# Side chain by side chain: a minibinder for a SnoaL-like polyketide cyclase

The target is a SnoaL-like polyketide cyclase from Kribbella, and the binder is a helical miniprotein of 78 residues.

Target sequence: MDREEMVRIDDAITDAIGAGDPGAFDALMGPALAADFREGIGRIRSAFPDYAGIVVSRVVEGDRMASQFVYHGTHQGEWLGVPPTGRRVRFVGTSMNRFANGVMVEADVVMDWLEVLKQLGGFPDDEPA

Starting binder: SKEKKKLEERYEELKKEAAEVLAKPPGLFKILLDEVVEYAQSYIKGMFEYHEELSEKDGKQLSNLLRLLKKIIDYMRN

Here is the predicted structure of the unmutated complex.
């Protein structure tokens, strides 16, 4: 696969996430990854129904892509023990992706969950001594 | 105090559960949740060590942290 096709697939995945359309993952991902994304994104969207974002930077080499993304959402459901706050939340992270057979087959998504929970008021501001 | 001891017992239970989930590789969207678990445990440990008596505010904060820790552990389990 060339860079242009890999970027097209990654953009389509980003668009499907923002549209709340997990059915679109089947054409864009291998079946195991599609199932993982449906479950993971579904959980996020249960608390942040407007979860959507963009890829802000990409690097492609061979069959691999590294991406940096920024997502936003409104905290409208319970998330990791924090009841809905109505706050607008910013999700920042990276993904290391691998492509094979015309689809994305692996993704290692790293998201700053501690920062997300701090935005929601899930932790006191002061650190323990 | 009776309230502090009850919360300490709850935390001891959660430490065992945390150890179970931390022993496994994280799932796709759960990378770095182990750091959140350890951050929460450090905060809870500090509250127990540095507060011989818990104020009503501190007790409520500690109860909320224990609930947060449990929810993160349950999420990591799935």
């Amino acid at each position: 696969m060339d860079r242009e096709e890999m970027v097209r697939i990654d953009d389509a995945i980003t668009d499907a996430i923002g549209a709340g359309d997990p059915g679109a993952f089947d054409a864009l991902m291998g079946p195991a990854l599609a199932a993982d994304f449906r479950e993971g994104i579904g959980r996020i969207r249960s608390a942040f129904p407007d979860y959507a974002g963009i890829v802000v930077s990409r690097v492609v080499e061979g069959d691999r892509m590294a991406s940096q993304f920024v997502y936003h959402g409104t905290h409208q459901g319970e998330w990791l023990g924090v009841p809905p706050t109505g706050r607008r939340v910013r999700f920042v992270g990276t993904s290391m992706n691998r492509f094979a057979n015309g689809v994305m087959v692996e993704a290692d998504v790293v998201m700053d969950w501690l920062e997300v929970l701090k935005q929601l008021g899930g932790f006191p501001d002061d650190e323990p001594a | 105090s009776k309230e502090k001891k009850k919360l300490e017992e709850r935390y001891e239970e959660l430490k065992k559960e945390a150890a179970e989930v931390l022993a496994k590789p994280p799932g796709l969207f759960k990378i770095l949740l182990d750091e959140v678990v350890e951050y929460a445990q450090s905060y809870i440990k500090g509250m127990f060590e540095y507060h011989e008596e818990l104020s009503e505010k501190d007790g409520k904060q500690l109860s909320n942290l224990l609930r947060l820790l449990k929810k993160i552990i349950d999420y990591m389990r799935n």

The site on the target includes a strand from Ala107 to Met111, one helix bearing Phe37 and Arg43, and another bearing Trp113 and Leu114. Loops around Leu80 and Phe123 complete it. The binder faces this surface with a loop and its second and third helices.

All structures and outcomes here are computed predictions, with no measurements behind them. Each variant is built on the best design so far, called the template, and compared with it.

## 1. Glutamine in place of Phe29

With glutamine in place of Phe29, predicted binding drops sharply. In the binder's loop, the phenylalanine rests against target Phe37, Gly40, Ile41 and Val109, while its backbone hydrogen-bonds to target Trp113. The variant cannot be placed reliably on the target, which suggests that a polar amide is a poor substitute on this hydrophobic patch. Phe29 stays.

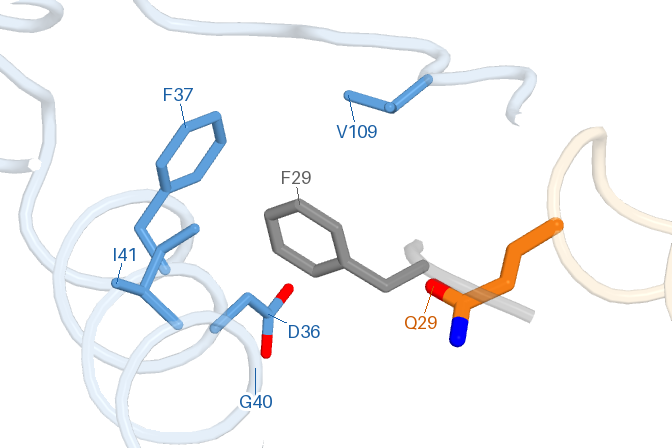
Glutamine (orange) in place of Phe29 (gray), overlaid on the template's pose, with target Asp36, Phe37, Gly40, Ile41 and Val109 in blue. Throughout, dashed lines are the polar contacts of just the one model drawn; a bond that most other predictions lack is treated as absent in the text.

## 2. Isoleucine in place of Leu68

The modelled affinity with isoleucine in place of Leu68 exceeds the template's. This third-helix position trades contacts with target Leu80 and Phe123 for Gly81, Val82 and Gly122. The two side chains are isomers, so shape is the likely cause: branching nearer the backbone may suit these target loops. This variant becomes the template.

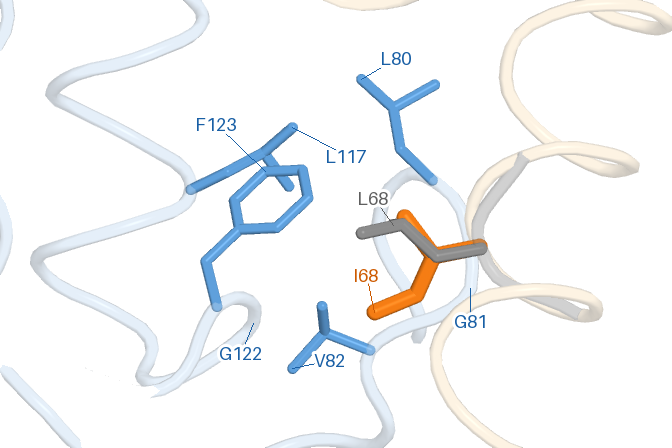
Isoleucine in place of Leu68, among target Leu80, Gly81, Val82, Gly122 and Phe123.

## 3. Aspartate in place of Leu32

With aspartate in place of Leu32, the binder is expected to bind more weakly. The loop leucine lies against target Val110, whereas aspartate only grazes Trp113. Binder Leu28 also shifts, leaving target Phe37, Ala107 and Val109 for Ala32. A carboxylate may unsettle the loop beside this already acidic stretch of the target. The template is unchanged.

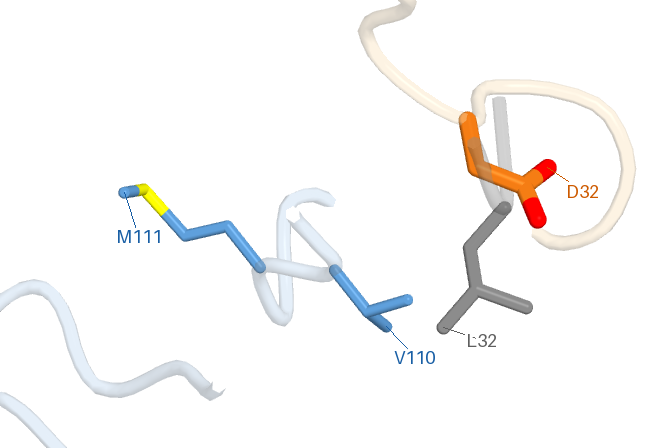
Aspartate in place of Leu32, near target Val110 and Met111.

## 4. Histidine in place of Lys71

The predicted consequence of histidine in place of Lys71 is weakened binding. Both side chains reach target Leu80 and Gly81 from the third helix, but binder Tyr39 loses target Lys118 and binder Ile68 loses target Gly81. Perhaps a rigid ring is harder to accommodate than a flexible chain. Histidine is not kept.

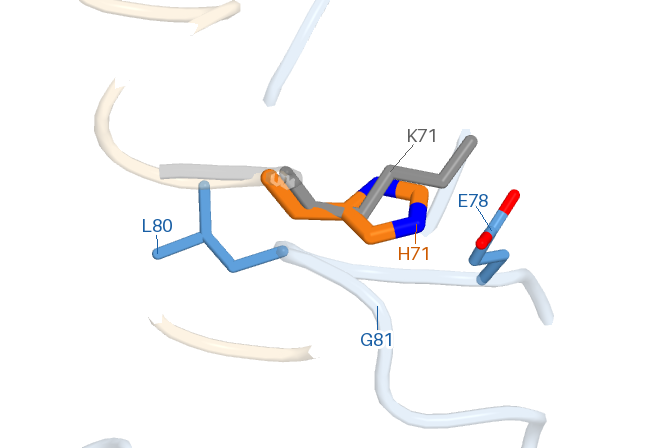
Histidine in place of Lys71, beside target Glu78, Leu80 and Gly81.

## 5. Tryptophan in place of Tyr39

When tryptophan is introduced in place of Tyr39, computed binding weakens. From the second helix, tyrosine touches target Leu114, Lys118 and Phe123. Tryptophan exchanges Lys118 for Pro124, which binder Gln61 no longer contacts. The larger ring seems to redistribute the packing without improving it, and Tyr39 remains.

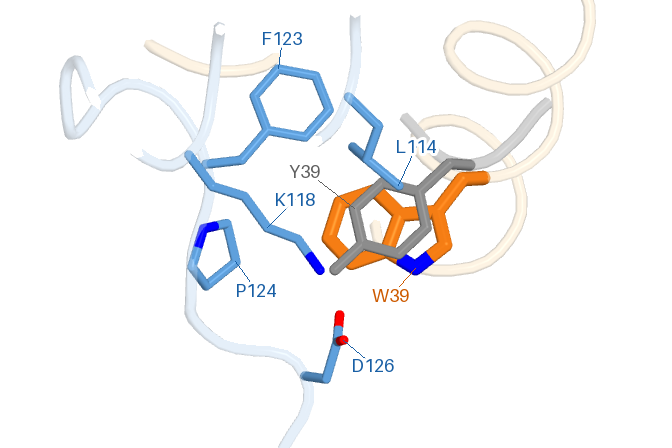
Tryptophan in place of Tyr39, with target Leu114, Lys118, Phe123 and Pro124.

## 6. Glycine in place of Leu32

With glycine in place of Leu32, predicted binding goes up. Leucine's contact with target Val110 disappears, and glycine only brushes Met111 and Trp113. However, binder Ile31 gains a contact with target Val109 and a backbone-to-backbone hydrogen bond with Met111, while binder Val36 reaches target Leu117.

Aspartate also removed the leucine and fared worse, so the benefit probably comes from glycine's small size and flexibility, which could let the loop settle against the strand. Gly32 joins the template.

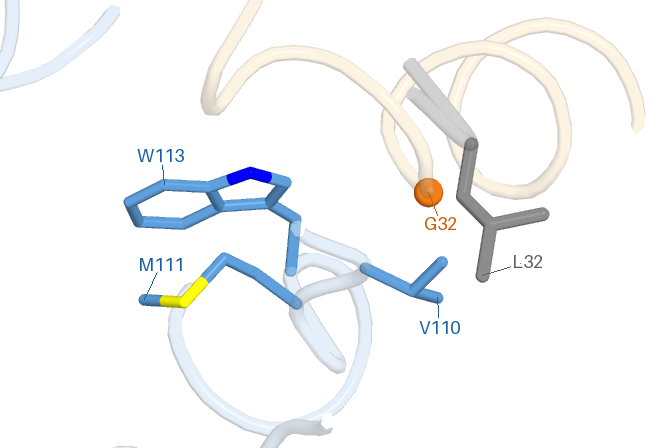
Glycine in place of Leu32, near target Val110, Met111 and Trp113.

## 7. Glycine in place of Ile72

The expected affinity with glycine in place of Ile72 roughly equals the template's. This third-helix position all but loses target Leu80, though binder Leu33 picks up that residue, possibly compensating. With no clear gain, the template stands.

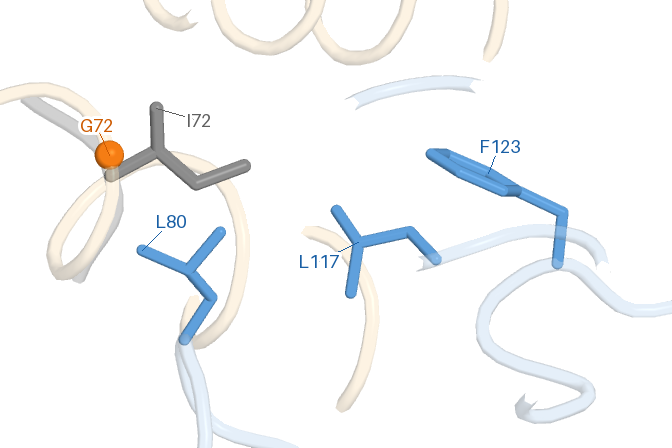
Glycine in place of Ile72, with target Leu80, Leu117 and Phe123.

## 8. Alanine in place of Lys71

With alanine in place of Lys71, the binder is predicted to bind more strongly. In the current template, lysine touches target Leu80 and Gly81 and forms a salt bridge with Glu78. Alanine keeps only Leu80, while binder Ile68 regains target Val82.

The contacts alone do not explain the gain. Exposed salt bridges often contribute little, and alanine is smaller and more helix-friendly than lysine or histidine, which may matter more. Ala71 is carried forward.

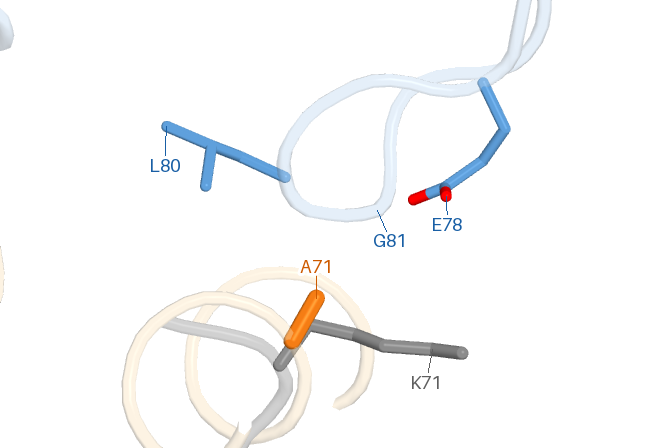
Alanine in place of Lys71, beside target Glu78, Leu80 and Gly81.

## 9. Lysine in place of Ile31, threonine in place of Ile72

The modelled consequence of lysine in place of Ile31 and threonine in place of Ile72 is strengthened binding. Lys31 gives up target Val109 but retains Asp108, Val110 and the backbone bond to Met111, and it adds a salt bridge to Asp108. Thr72 makes only faint contact with target Leu80, which binder Leu33 now reaches.

The new charge pair is a plausible contributor, but neither substitution is tested alone. Both enter the template.

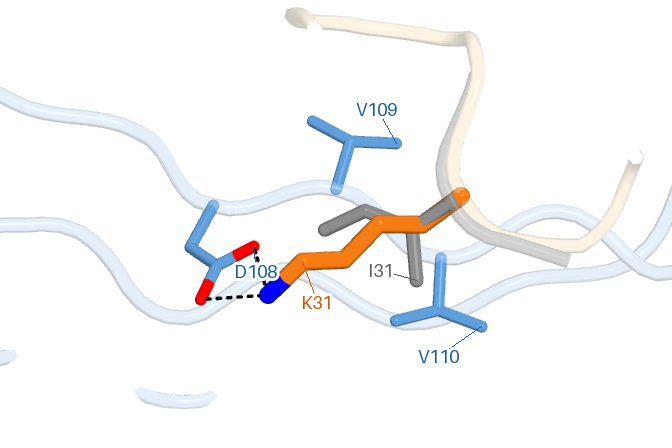
Lysine in place of Ile31, alongside target Asp108, Val109 and Val110.

## 10. Glutamine in place of Tyr75

When glutamine is introduced in place of Tyr75, predicted binding is essentially unchanged. Near the end of the third helix, tyrosine leans on target Arg43, Trp79 and Leu80. Glutamine keeps the latter two, suggesting that the ring is dispensable. The template retains tyrosine.

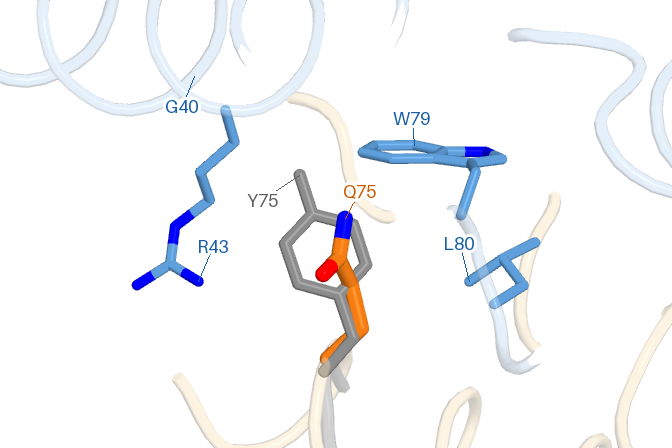
Glutamine in place of Tyr75, near target Arg43, Trp79 and Leu80.

## 11. Leucine in place of Tyr43

With leucine in place of Tyr43, computed binding stays about level. The second-helix tyrosine touches target Pro124 and hydrogen-bonds to its backbone, whereas leucine meets Phe123. The new hydrophobic contact may offset the loss. Leucine is not adopted.

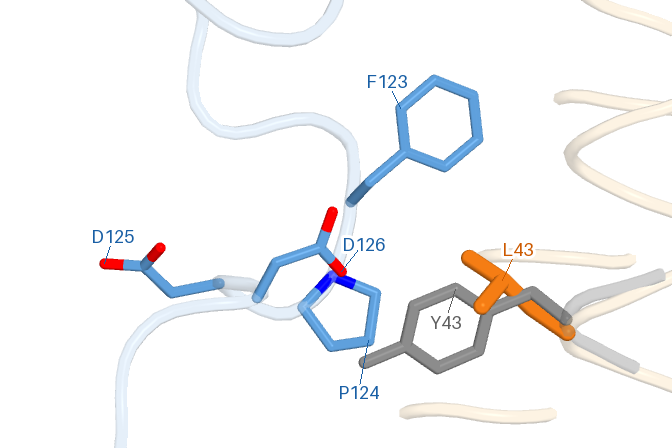
Leucine in place of Tyr43, with target Phe123, Pro124, Asp125 and Asp126.

## 12. Glutamate in place of Tyr75

The predicted affinity with glutamate in place of Tyr75 about matches the template's. Glutamate preserves the contacts with target Trp79 and Leu80 and forms a salt bridge with Arg43. The cost of drawing those charges away from water may cancel their attraction. Tyr75 stays.

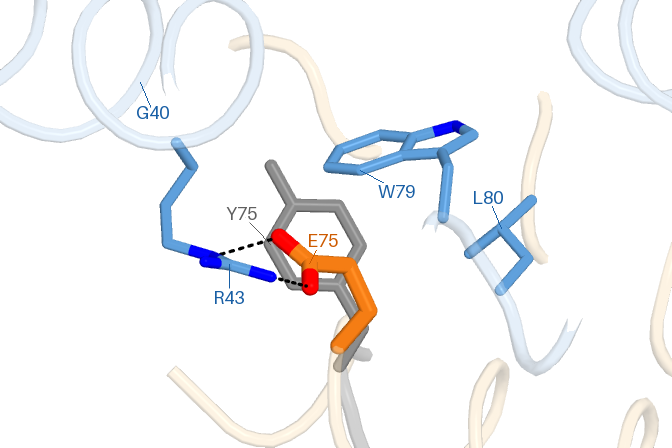
Glutamate in place of Tyr75, near target Arg43, Trp79 and Leu80.

## 13. Phenylalanine in place of Glu35

With phenylalanine in place of Glu35, the binder is expected to bind about as strongly as before. The second-helix glutamate sits near another negative charge, target Asp112. Phenylalanine removes that pairing but only skims target Leu114. The repulsion appears minor, and the template is unchanged.

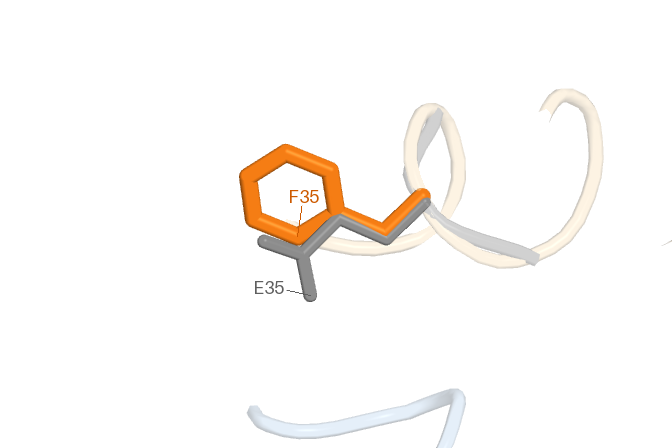
Phenylalanine in place of Glu35, with no target residue near enough to show.

## 14. Phenylalanine in place of Lys31, valine in place of Leu33

The computed consequence of phenylalanine in place of Lys31 and valine in place of Leu33 is weakened binding. Phe31 keeps target Val110 but loses the Asp108 salt bridge and the Met111 backbone bond. Val33, in the second helix, keeps target Trp113 but loses Leu80. Binder Phe29 also loses its hydrogen bond to target Trp113. Either substitution could be responsible, and neither is kept.

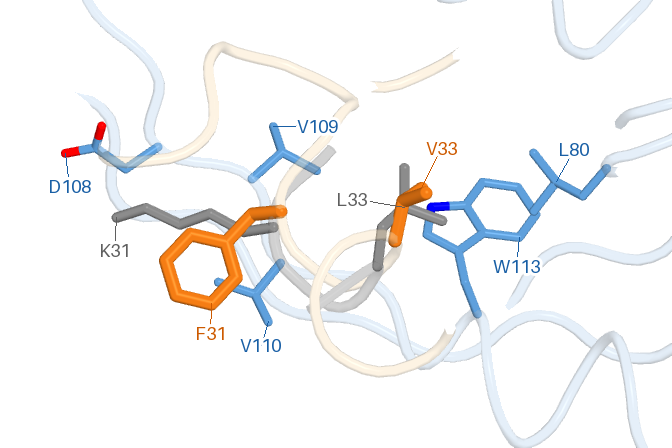
Phenylalanine in place of Lys31 and valine in place of Leu33, with target Leu80, Asp108, Val110 and Trp113.

## 15. Valine in place of Ile68

When valine is introduced in place of Ile68, modelled binding hardly changes. Isoleucine sits against target Val82 and Gly122, while the shorter valine just reaches these and their neighbours. Both branch next to the backbone, so that shape may matter more than length. Ile68 remains.

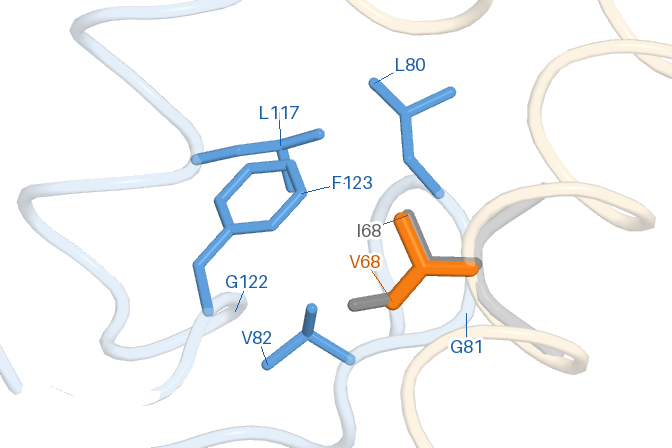
Valine in place of Ile68, among target Leu80, Gly81, Val82, Leu117 and Gly122.

## 16. Asparagine in place of Tyr75

With asparagine in place of Tyr75, predicted binding holds roughly steady. Asparagine loses target Arg43 and Trp79, keeping only Leu80. Together with glutamine and glutamate, it points to a tolerant position. The template keeps Tyr75.

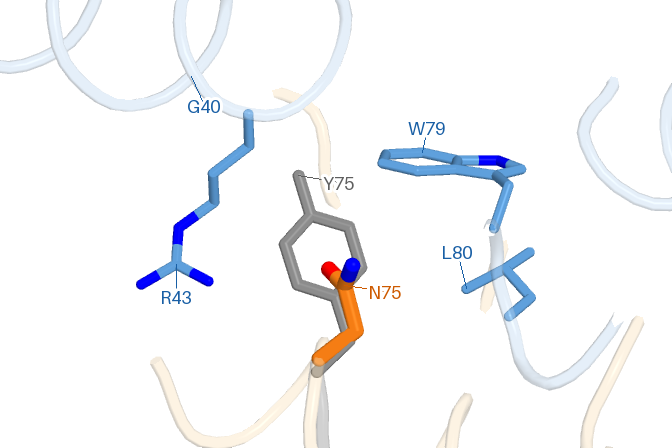
Asparagine in place of Tyr75, with target Arg43, Trp79 and Leu80.

## 17. Glutamate in place of Leu33

The expected affinity with glutamate in place of Leu33 trails far behind the template's. Leucine spans target Leu80 and Trp113, whereas glutamate scarcely reaches Trp113. The binder's loop suffers too: Leu28 loses target Ala107, and Phe29 loses target Ile41 and the hydrogen bond to Trp113. A charge between these hydrophobic residues probably disturbs the surrounding interface. Leu33 stays.

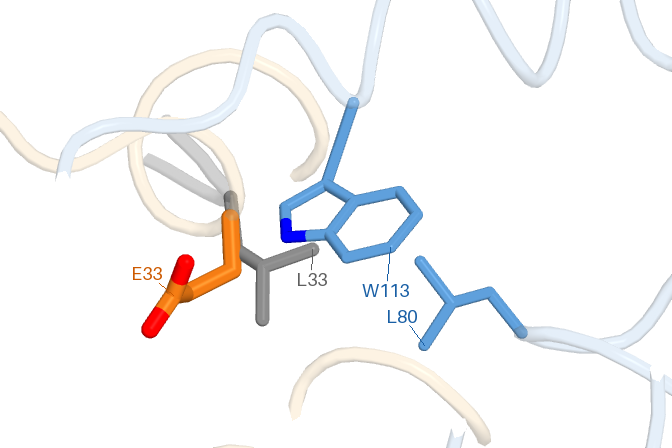
Glutamate in place of Leu33, with target Leu80 and Trp113.

## The best design and what the target wants

The best design is variant 9, which differs from the start by Lys31, Gly32, Ile68, Ala71 and Thr72. Its predicted binding is far better than the starting binder's, and its interface is modelled with confidence.

Final binder: SKEKKKLEERYEELKKEAAEVLAKPPGLFKKGLDEVVEYAQSYIKGMFEYHEELSEKDGKQLSNLLRILKATIDYMRN

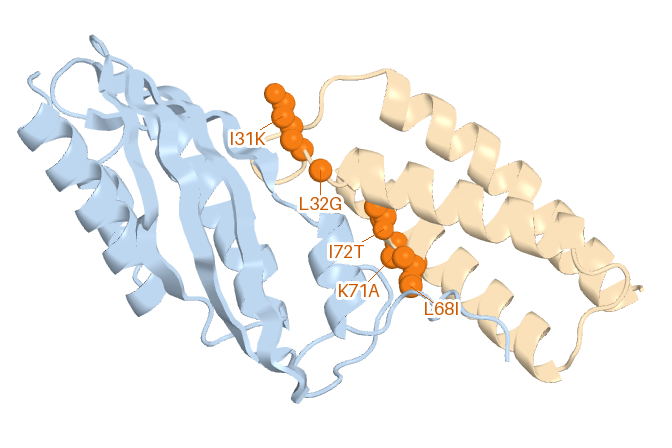
The final complex, with the target in pale blue, the binder in pale orange and the substituted side chains as orange spheres.

The predictions favor hydrophobic anchors: an aromatic ring at binder position 29 against target Phe37, Ile41 and Val109, and leucine at 33 between target Leu80 and Trp113. Along the target's strand, they favor glycine at 32 and, as tested together with Thr72, lysine at 31 facing target Asp108.

On the binder's helices, they favor tyrosine over tryptophan at 39, isoleucine or valine at 68, and a small alanine at 71. Binder Leu28, Val36, Ala40 and Leu65 add hydrophobic contacts but are untested. Positions 35, 43, 72 and 75 appear to tolerate the alternatives tried.

Above all, the predictions argue against glutamine at 29 and glutamate at 33, and by inference against polar groups at either anchor. Aspartate at 32, histidine at 71 and the pairing of Phe31 with Val33 are also expected to weaken binding.